Side-chain swaps in a minibinder for a bacterial pyrophosphokinase

The target is 2-amino-4-hydroxy-6-hydroxymethyldihydropteridine pyrophosphokinase from a Planctomycetota bacterium.

Target sequence: MPSAPQLGWEPCVGETSAVRRPPSDVRRHSRYAIGVGSNRGDRAGTIALARSLLEADGACRVVAASQVRETTPVGGPGGQDAYLNGVWLVETDLGPHQLLHRLQTIESALGRVRTMRWGARTLDLDVLLCEDGQVVSSAVLDVPHPRLHGRAFVLDGLAEVAPHWRHPVIGRSVAELHRDLCG

Starting binder sequence: QSRAERAQRRFDEALAELRRRLRAAREEYSEFDEDGYSYPFTREMIELIQELVSLRAEIERAAQ

Predicted structure:
Amino acid sequence: MPSAPQLGWEPCVGETSAVRRPPSDVRRHSRYAIGVGSNRGDRAGTIALARSLLEADGACRVVAASQVRETTPVGGPGGQDAYLNGVWLVETDLGPHQLLHRLQTIESALGRVRTMRWGARTLDLDVLLCEDGQVVSSAVLDVPHPRLHGRAFVLDGLAEVAPHWRHPVIGRSVAELHRDLCG
Amino acid sequence: QSRAERAQRRFDEALAELRRRLRAAREEYSEFDEDGYSYPFTREMIELIQELVSLRAEIERAAQ
Repeated sequence: MPSAPQLGWEPCVGETSAVRRPPSDVRRHSRYAIGVGSNRGDRAGTIALARSLLEADGACRVVAASQVRETTPVGGPGGQDAYLNGVWLVETDLGPHQLLHRLQTIESALGRVRTMRWGARTLDLDVLLCEDGQVVSSAVLDVPHPRLHGRAFVLDGLAEVAPHWRHPVIGRSVAELHRDLCG
Repeated sequence: QSRAERAQRRFDEALAELRRRLRAAREEYSEFDEDGYSYPFTREMIELIQELVSLRAEIERAAQ
């Protein structure tokens, strides 16, 4: 019976080595662009607290942040809630799924506290793009985000903080994508 | 001390305590991050987060 693949990702371990069980928290040290949105309650305060939570344990650091801008669906009568949207660049050793899980935990914690009405969401945190061109396609995560190049508010924020980052699938820079959609 | 100043002080204290707990959780659970896990927020952490949200609302109200 052939053995498992032996490409060496998990070296054959000696008896004293913890290679099979080392902390795998040493990931690629990377920067990720994170889309941030809030459309209910104290939107700016929710975004600020989300950033504090993300940085609180030292695993992530926001190294740049776009302006936070109000965005509104057209034709929303009766005071439809507008989003505040922005983009963070986050430096971290977390892998992309670890980062996603952290973002979802923060969304849940802040959204759950504010669930006074059925179906309400107070915070959206999305992984948009990785600086080093990492492509992730799994059941729960796509990096780059599949809709980033078609959304003006996303490209506005991205172009402000990361105009030279490249979309690894489309093969264009953020600045070029921004011009294609908005220019 | 104004109401807002008291609320802000408690906010800062709660945030500092939350940071301590999150850092401790990260150290304890670092071995489990390999498969896309992040450590869960404990009940105590969630309670601190809820307090932070409430205090922020109080600070805003008191500042009006």

All structures and effects described here are computed predictions, with no experimental testing behind them.

The first design combines S38→L in the binder's loop with I46→L in its second helix. The pair is expected to enhance affinity. S38 hydrogen-bonds to target H101 and R102, whereas L38 gives up these bonds and packs against target Q98 and H101. Binder D33 also loses its backbone bond to target Q98, while position 46 still touches target A109. Added nonpolar contact may outweigh the lost bonds, though neither swap is tested alone. Both are carried forward.

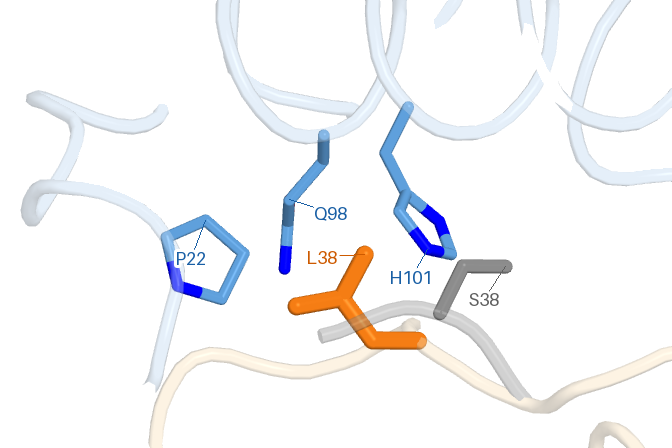
S38→L near target P22, Q98 and H101, with the old side chain gray, the new one orange and target residues blue. Here and below, any dashes link polar atoms that lie close in one sampled model; the text goes by what most predictions agree on, which may be fewer bonds.

With R19→Q in the first helix, predicted affinity is much lower. Both side chains rest on target A56, so the contacts do not explain the drop. Arginine's charge or greater length may matter, and it stays.

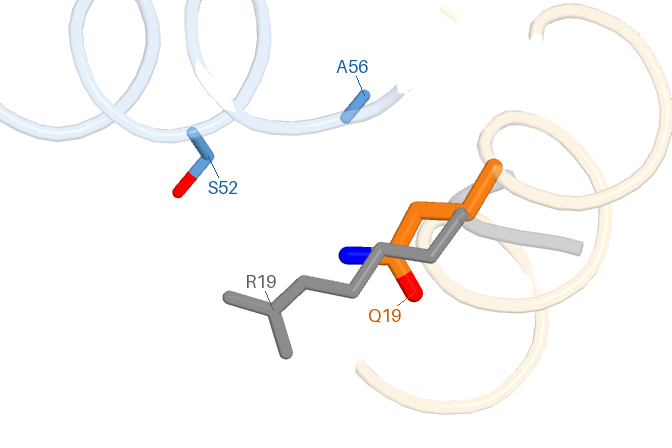
R19→Q beside target S52 and A56.

Pairing R26→Y in the first helix with V53→T in the second is computed to be strongly unfavorable. R26 hydrogen-bonds to the backbone of target D57 and G58 and packs against D57 and A59, while V53 only grazes target L49 and L110. The variant has no reliable modelled placement. Losing arginine's bonds is a plausible cause, but the more polar threonine could contribute. Neither swap is kept.

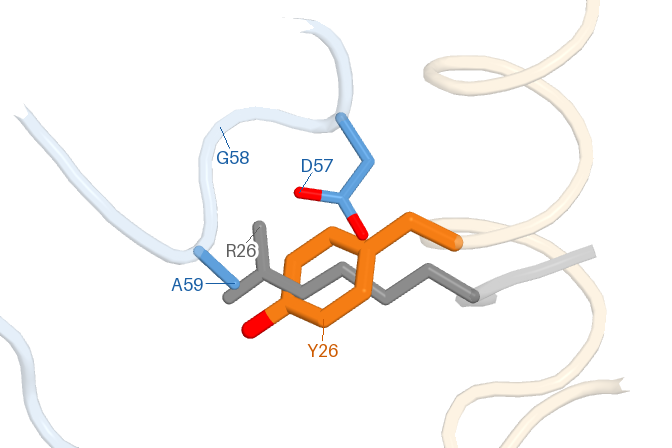
R26→Y near target D57, G58 and A59.

D35→P, at the end of the first helix, and Y37→L, in the loop, together leave predicted affinity about the same. The binder shifts, giving up the light touch of D35 on target R27 and Q98 and the packing of Y37 on target L94. Neither new residue makes a lasting contact, which suggests the old ones are dispensable. The best design so far is unchanged.

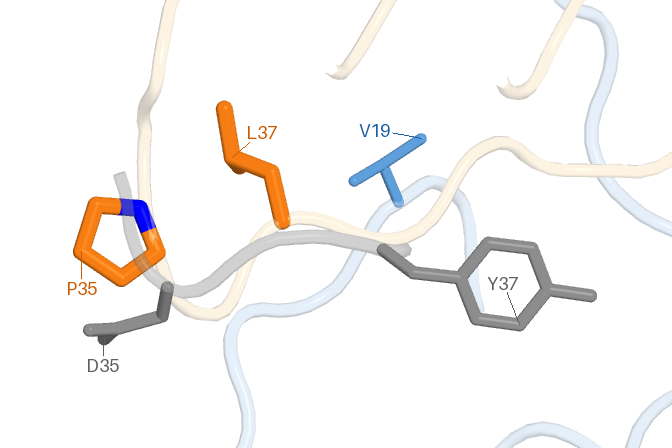
D35→P and Y37→L, shown with target V19.

Two swaps in the first helix, F11→A and R23→T, are expected to reduce affinity sharply. Position 11 makes no consistent target contact in either form. R23 bonds to the backbone of target A56 and lies against D57, but the short threonine hardly reaches either. The binder moves, and its L22 also leaves target D57. The lost bond may be responsible, although removing a large phenylalanine could disturb the binder's own fold. Both swaps are discarded.

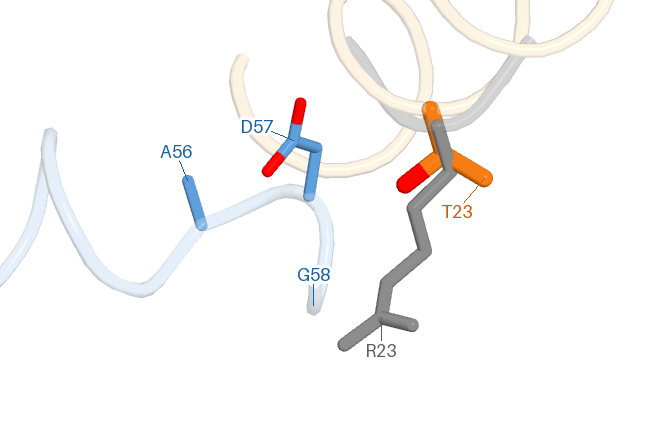
R23→T near target A56, D57 and G58.

Q1→M has essentially no effect on predicted affinity. Neither residue at this tip of the binder engages the target, so the added hydrophobicity has no partner there. Q1 is retained.

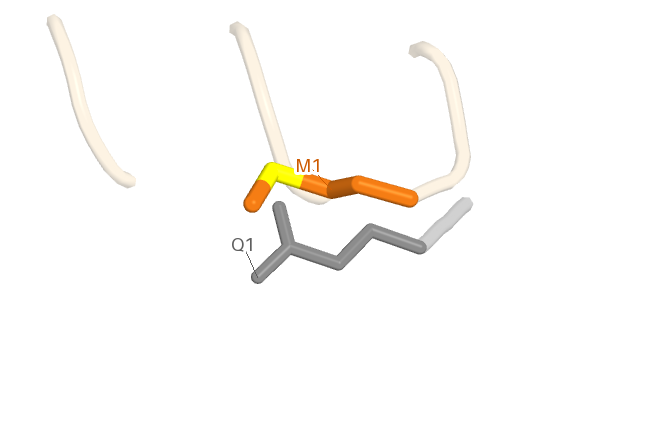
Q1→M, with no target residue close enough to draw.

For the loop swaps Y37→N and L38→Y, predicted affinity is far lower. The binder repositions, with N37 just brushing target A4 in place of tyrosine's packing on L94. Y38 fails to keep leucine's contacts with target Q98 and H101. Since position 37 has already tolerated a change, a poor fit of the bulky ring at 38 is the likelier cause, though it is not isolated. The pair is dropped.

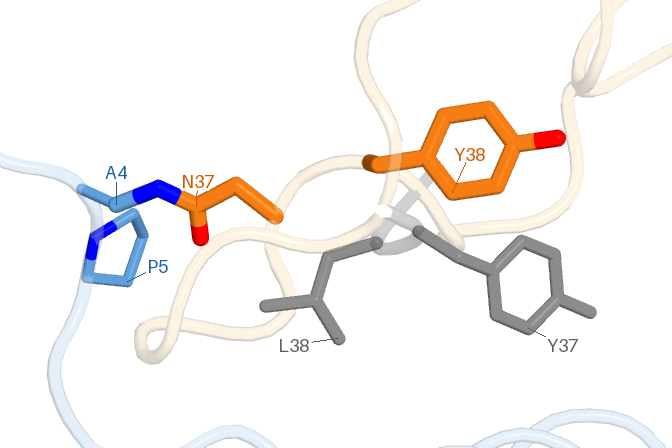
Y37→N and L38→Y, shown with target A4 and P5.

Combining Y37→G in the loop with S54→E in the second helix is computed to be roughly neutral. G37 trades packing on target L94 for a backbone hydrogen bond to target R102, and binder D35 settles against target Q98. Position 54 stays out of contact. The gains may simply offset the loss, and the best design so far stands.

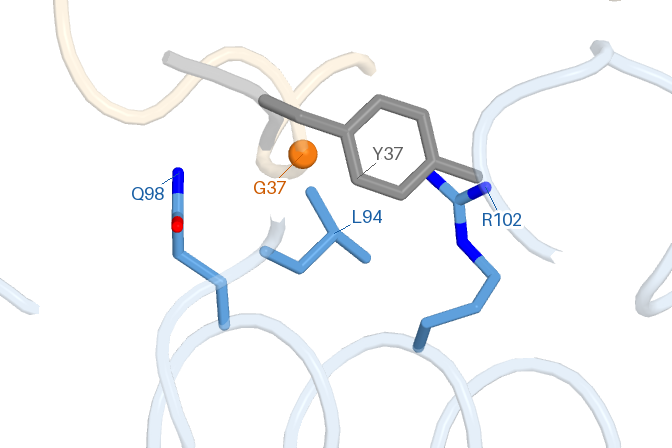
Y37→G near target L94, Q98 and R102.

L18→N, in the first helix, is expected to reduce affinity greatly. L18 touches target L53 only lightly, yet with asparagine the model cannot place the binder with confidence. Asparagine is polar and a poor helix former, so the damage may be to the binder's own structure. Leucine remains.

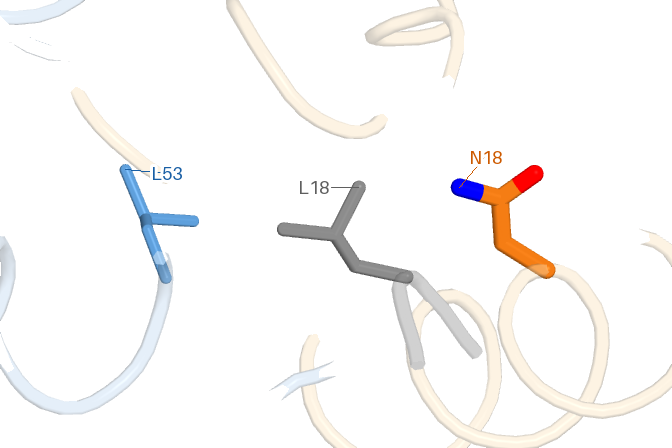
L18→N beside target L53, with the variant overlaid on the earlier pose.

The next design carries L15→Q in the first helix and F41→N in the loop. It is computed to be highly unfavorable. L15 packs on target S52, and the F41 ring lies across target R102, T105 and A109. With polar amides at both sites, no dependable binding pose emerges. Loss of nonpolar packing is a reasonable explanation, but the two effects cannot be separated. Neither swap is adopted.

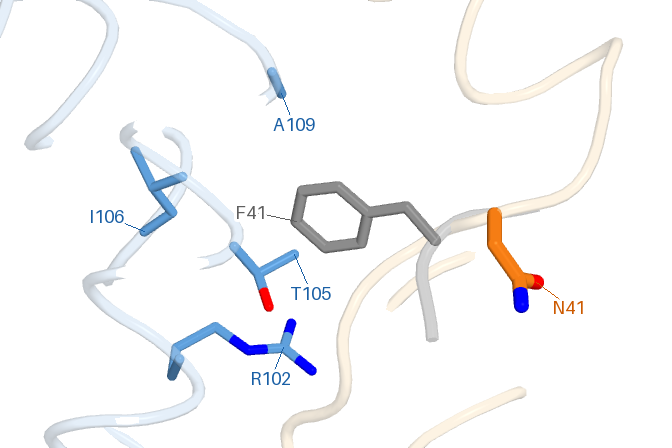
F41→N near target R102, T105, I106 and A109, with the variant overlaid on the earlier pose.

R26→V, made alone, gives a much lower predicted affinity. Valine still touches target D57 but has no side-chain donors for the backbone of D57 and G58, and it loses contact with A59. As the binder shifts, its Y39 exchanges a hydrogen bond to target D57 for one to the backbone of target L53. The long, hydrogen-bonding arginine appears to hold the binder in register, and it is kept.

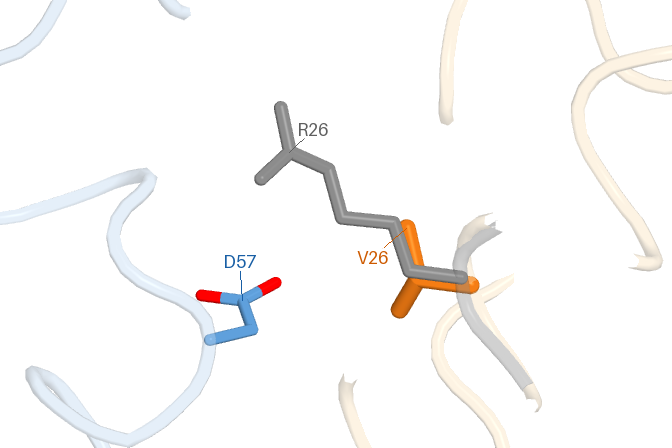
R26→V beside target D57.

In the second helix, L52→F is expected to reduce affinity substantially. L52 meets target L49 in a leucine-to-leucine contact, while the phenylalanine variant yields no trustworthy pose. Both side chains are hydrophobic, so the ring's size or shape is probably the difficulty. The swap is set aside.

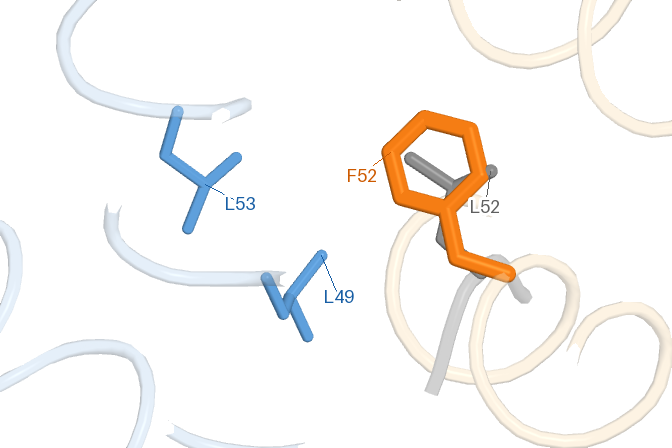
L52→F near target L49 and L53.

With L15→M in the first helix, predicted affinity is higher. Methionine packs against target S52 just as leucine does, so no new partner accounts for the gain. Its flexible, unbranched chain may fit the surface more closely. This becomes the best design so far.

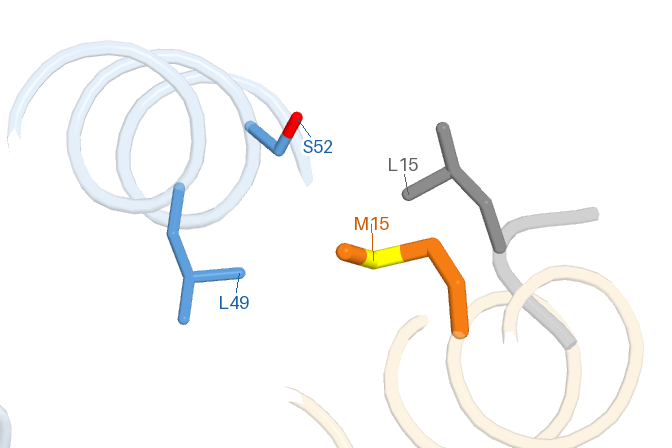
L15→M near target L49 and S52.

L22→M and D35→Y, both in the first helix, are together computed to be favorable. M22 keeps leucine's contact with target D57 and extends to A56. D35, which in the best design so far bonds through its backbone to target R27 and Q98, gives way to a tyrosine that merely skims target P22. The binder shifts, and its D33 takes over those partners, forming a salt bridge and a backbone bond with R27 and a hydrogen bond with Q98. Broader packing and the new charge pair may both help. The swaps are carried forward together, with neither credited alone.

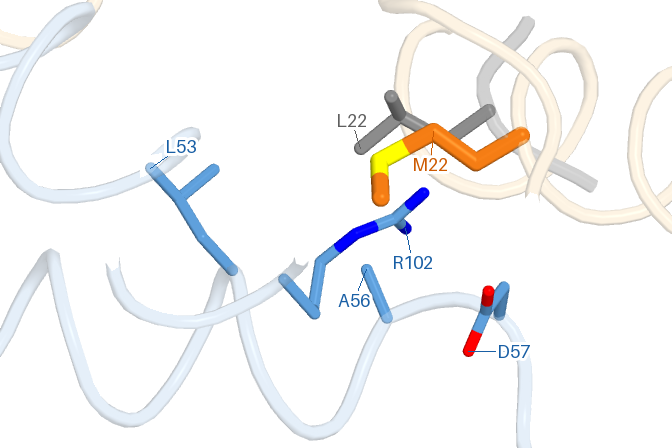
L22→M among target L53, A56, D57 and R102.

When R26→Y is paired with F41→H, predicted affinity is far lower. Y26 packs on target D57 and A59 but lacks arginine's bonds to the target backbone. The smaller, more polar H41 loses phenylalanine's contacts with target R102, T105 and A109. In the shifted pose, binder R23 no longer bonds to target A56, and binder D33 parts from target R27. Either swap could set off these losses, and both are rejected.

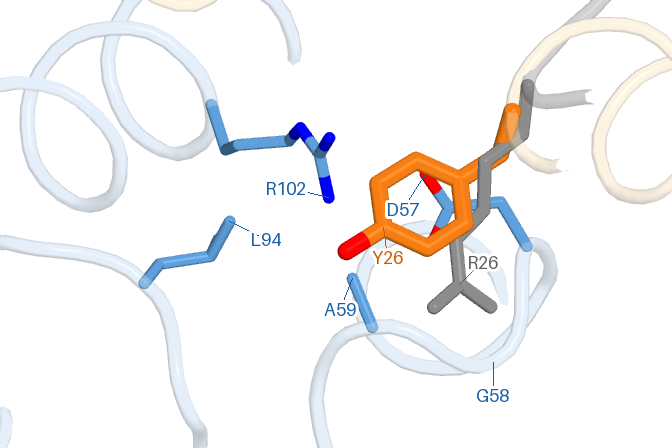
R26→Y near target D57, G58, A59, L94 and R102.

F32→W, late in the first helix, is expected to leave affinity largely unchanged. The larger ring moves from target L7 to P2, S3 and A4, and binder Q50 gains a bond to the backbone of target A109. The target's N-terminal stretch may be too flexible to reward the extra contact. F32 stays.

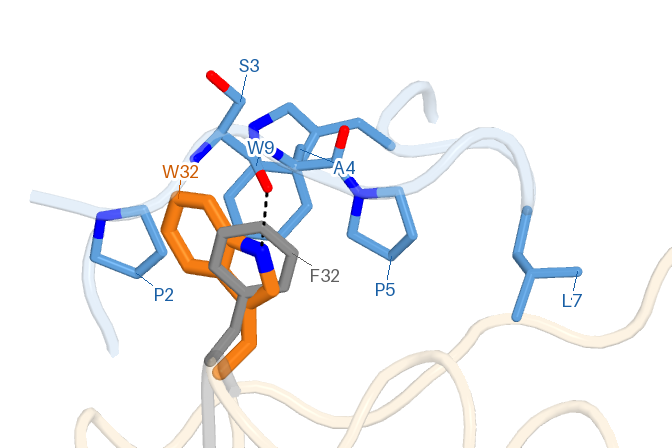
F32→W near target P2, S3, A4, P5, L7 and W9.

The best design overall contains L15→M, L22→M, D35→Y, S38→L and I46→L. Its modelled interface is confident, and its predicted affinity is much higher than that of the starting binder.

Final binder sequence: QSRAERAQRRFDEAMAELRRRMRAAREEYSEFDEYGYLYPFTREMLELIQELVSLRAEIERAAQ

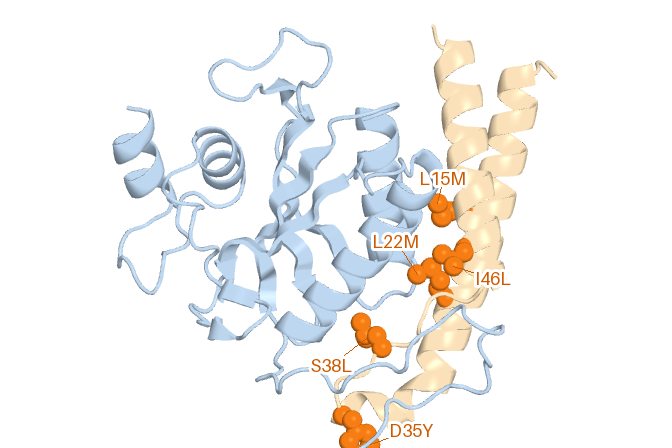
The final complex, with the target pale blue, the binder pale orange and side chains that differ from the start as orange spheres.

Against this target, the predictions favor arginines at binder positions 23 and 26, where they reach the backbone of target A56, D57 and G58. They also favor arginine over glutamine at 19. Around this polar anchor they favor nonpolar packing: methionine at 15 on target S52, leucine at 18, leucine at 52 on target L49 and, as part of a paired change, methionine at 22 on target A56 and D57.

Along the target helix from Q98 to A109, the preferred binder loop has leucine at 38 and phenylalanine at 41, though the evidence for both comes from paired swaps. Binder Y39, which bonds to target D57 and R102, and binder D33, which pairs with target R27, support the modelled interface but are never varied. Positions 1, 32, 35, 37 and 54 appear more tolerant.

The predictions argue against replacing the anchoring arginines, putting polar residues at 15, 18 or 41, and introducing aromatic rings at 38 or 52. At those packing sites, they favor a hydrophobic side chain whose shape matches the space available.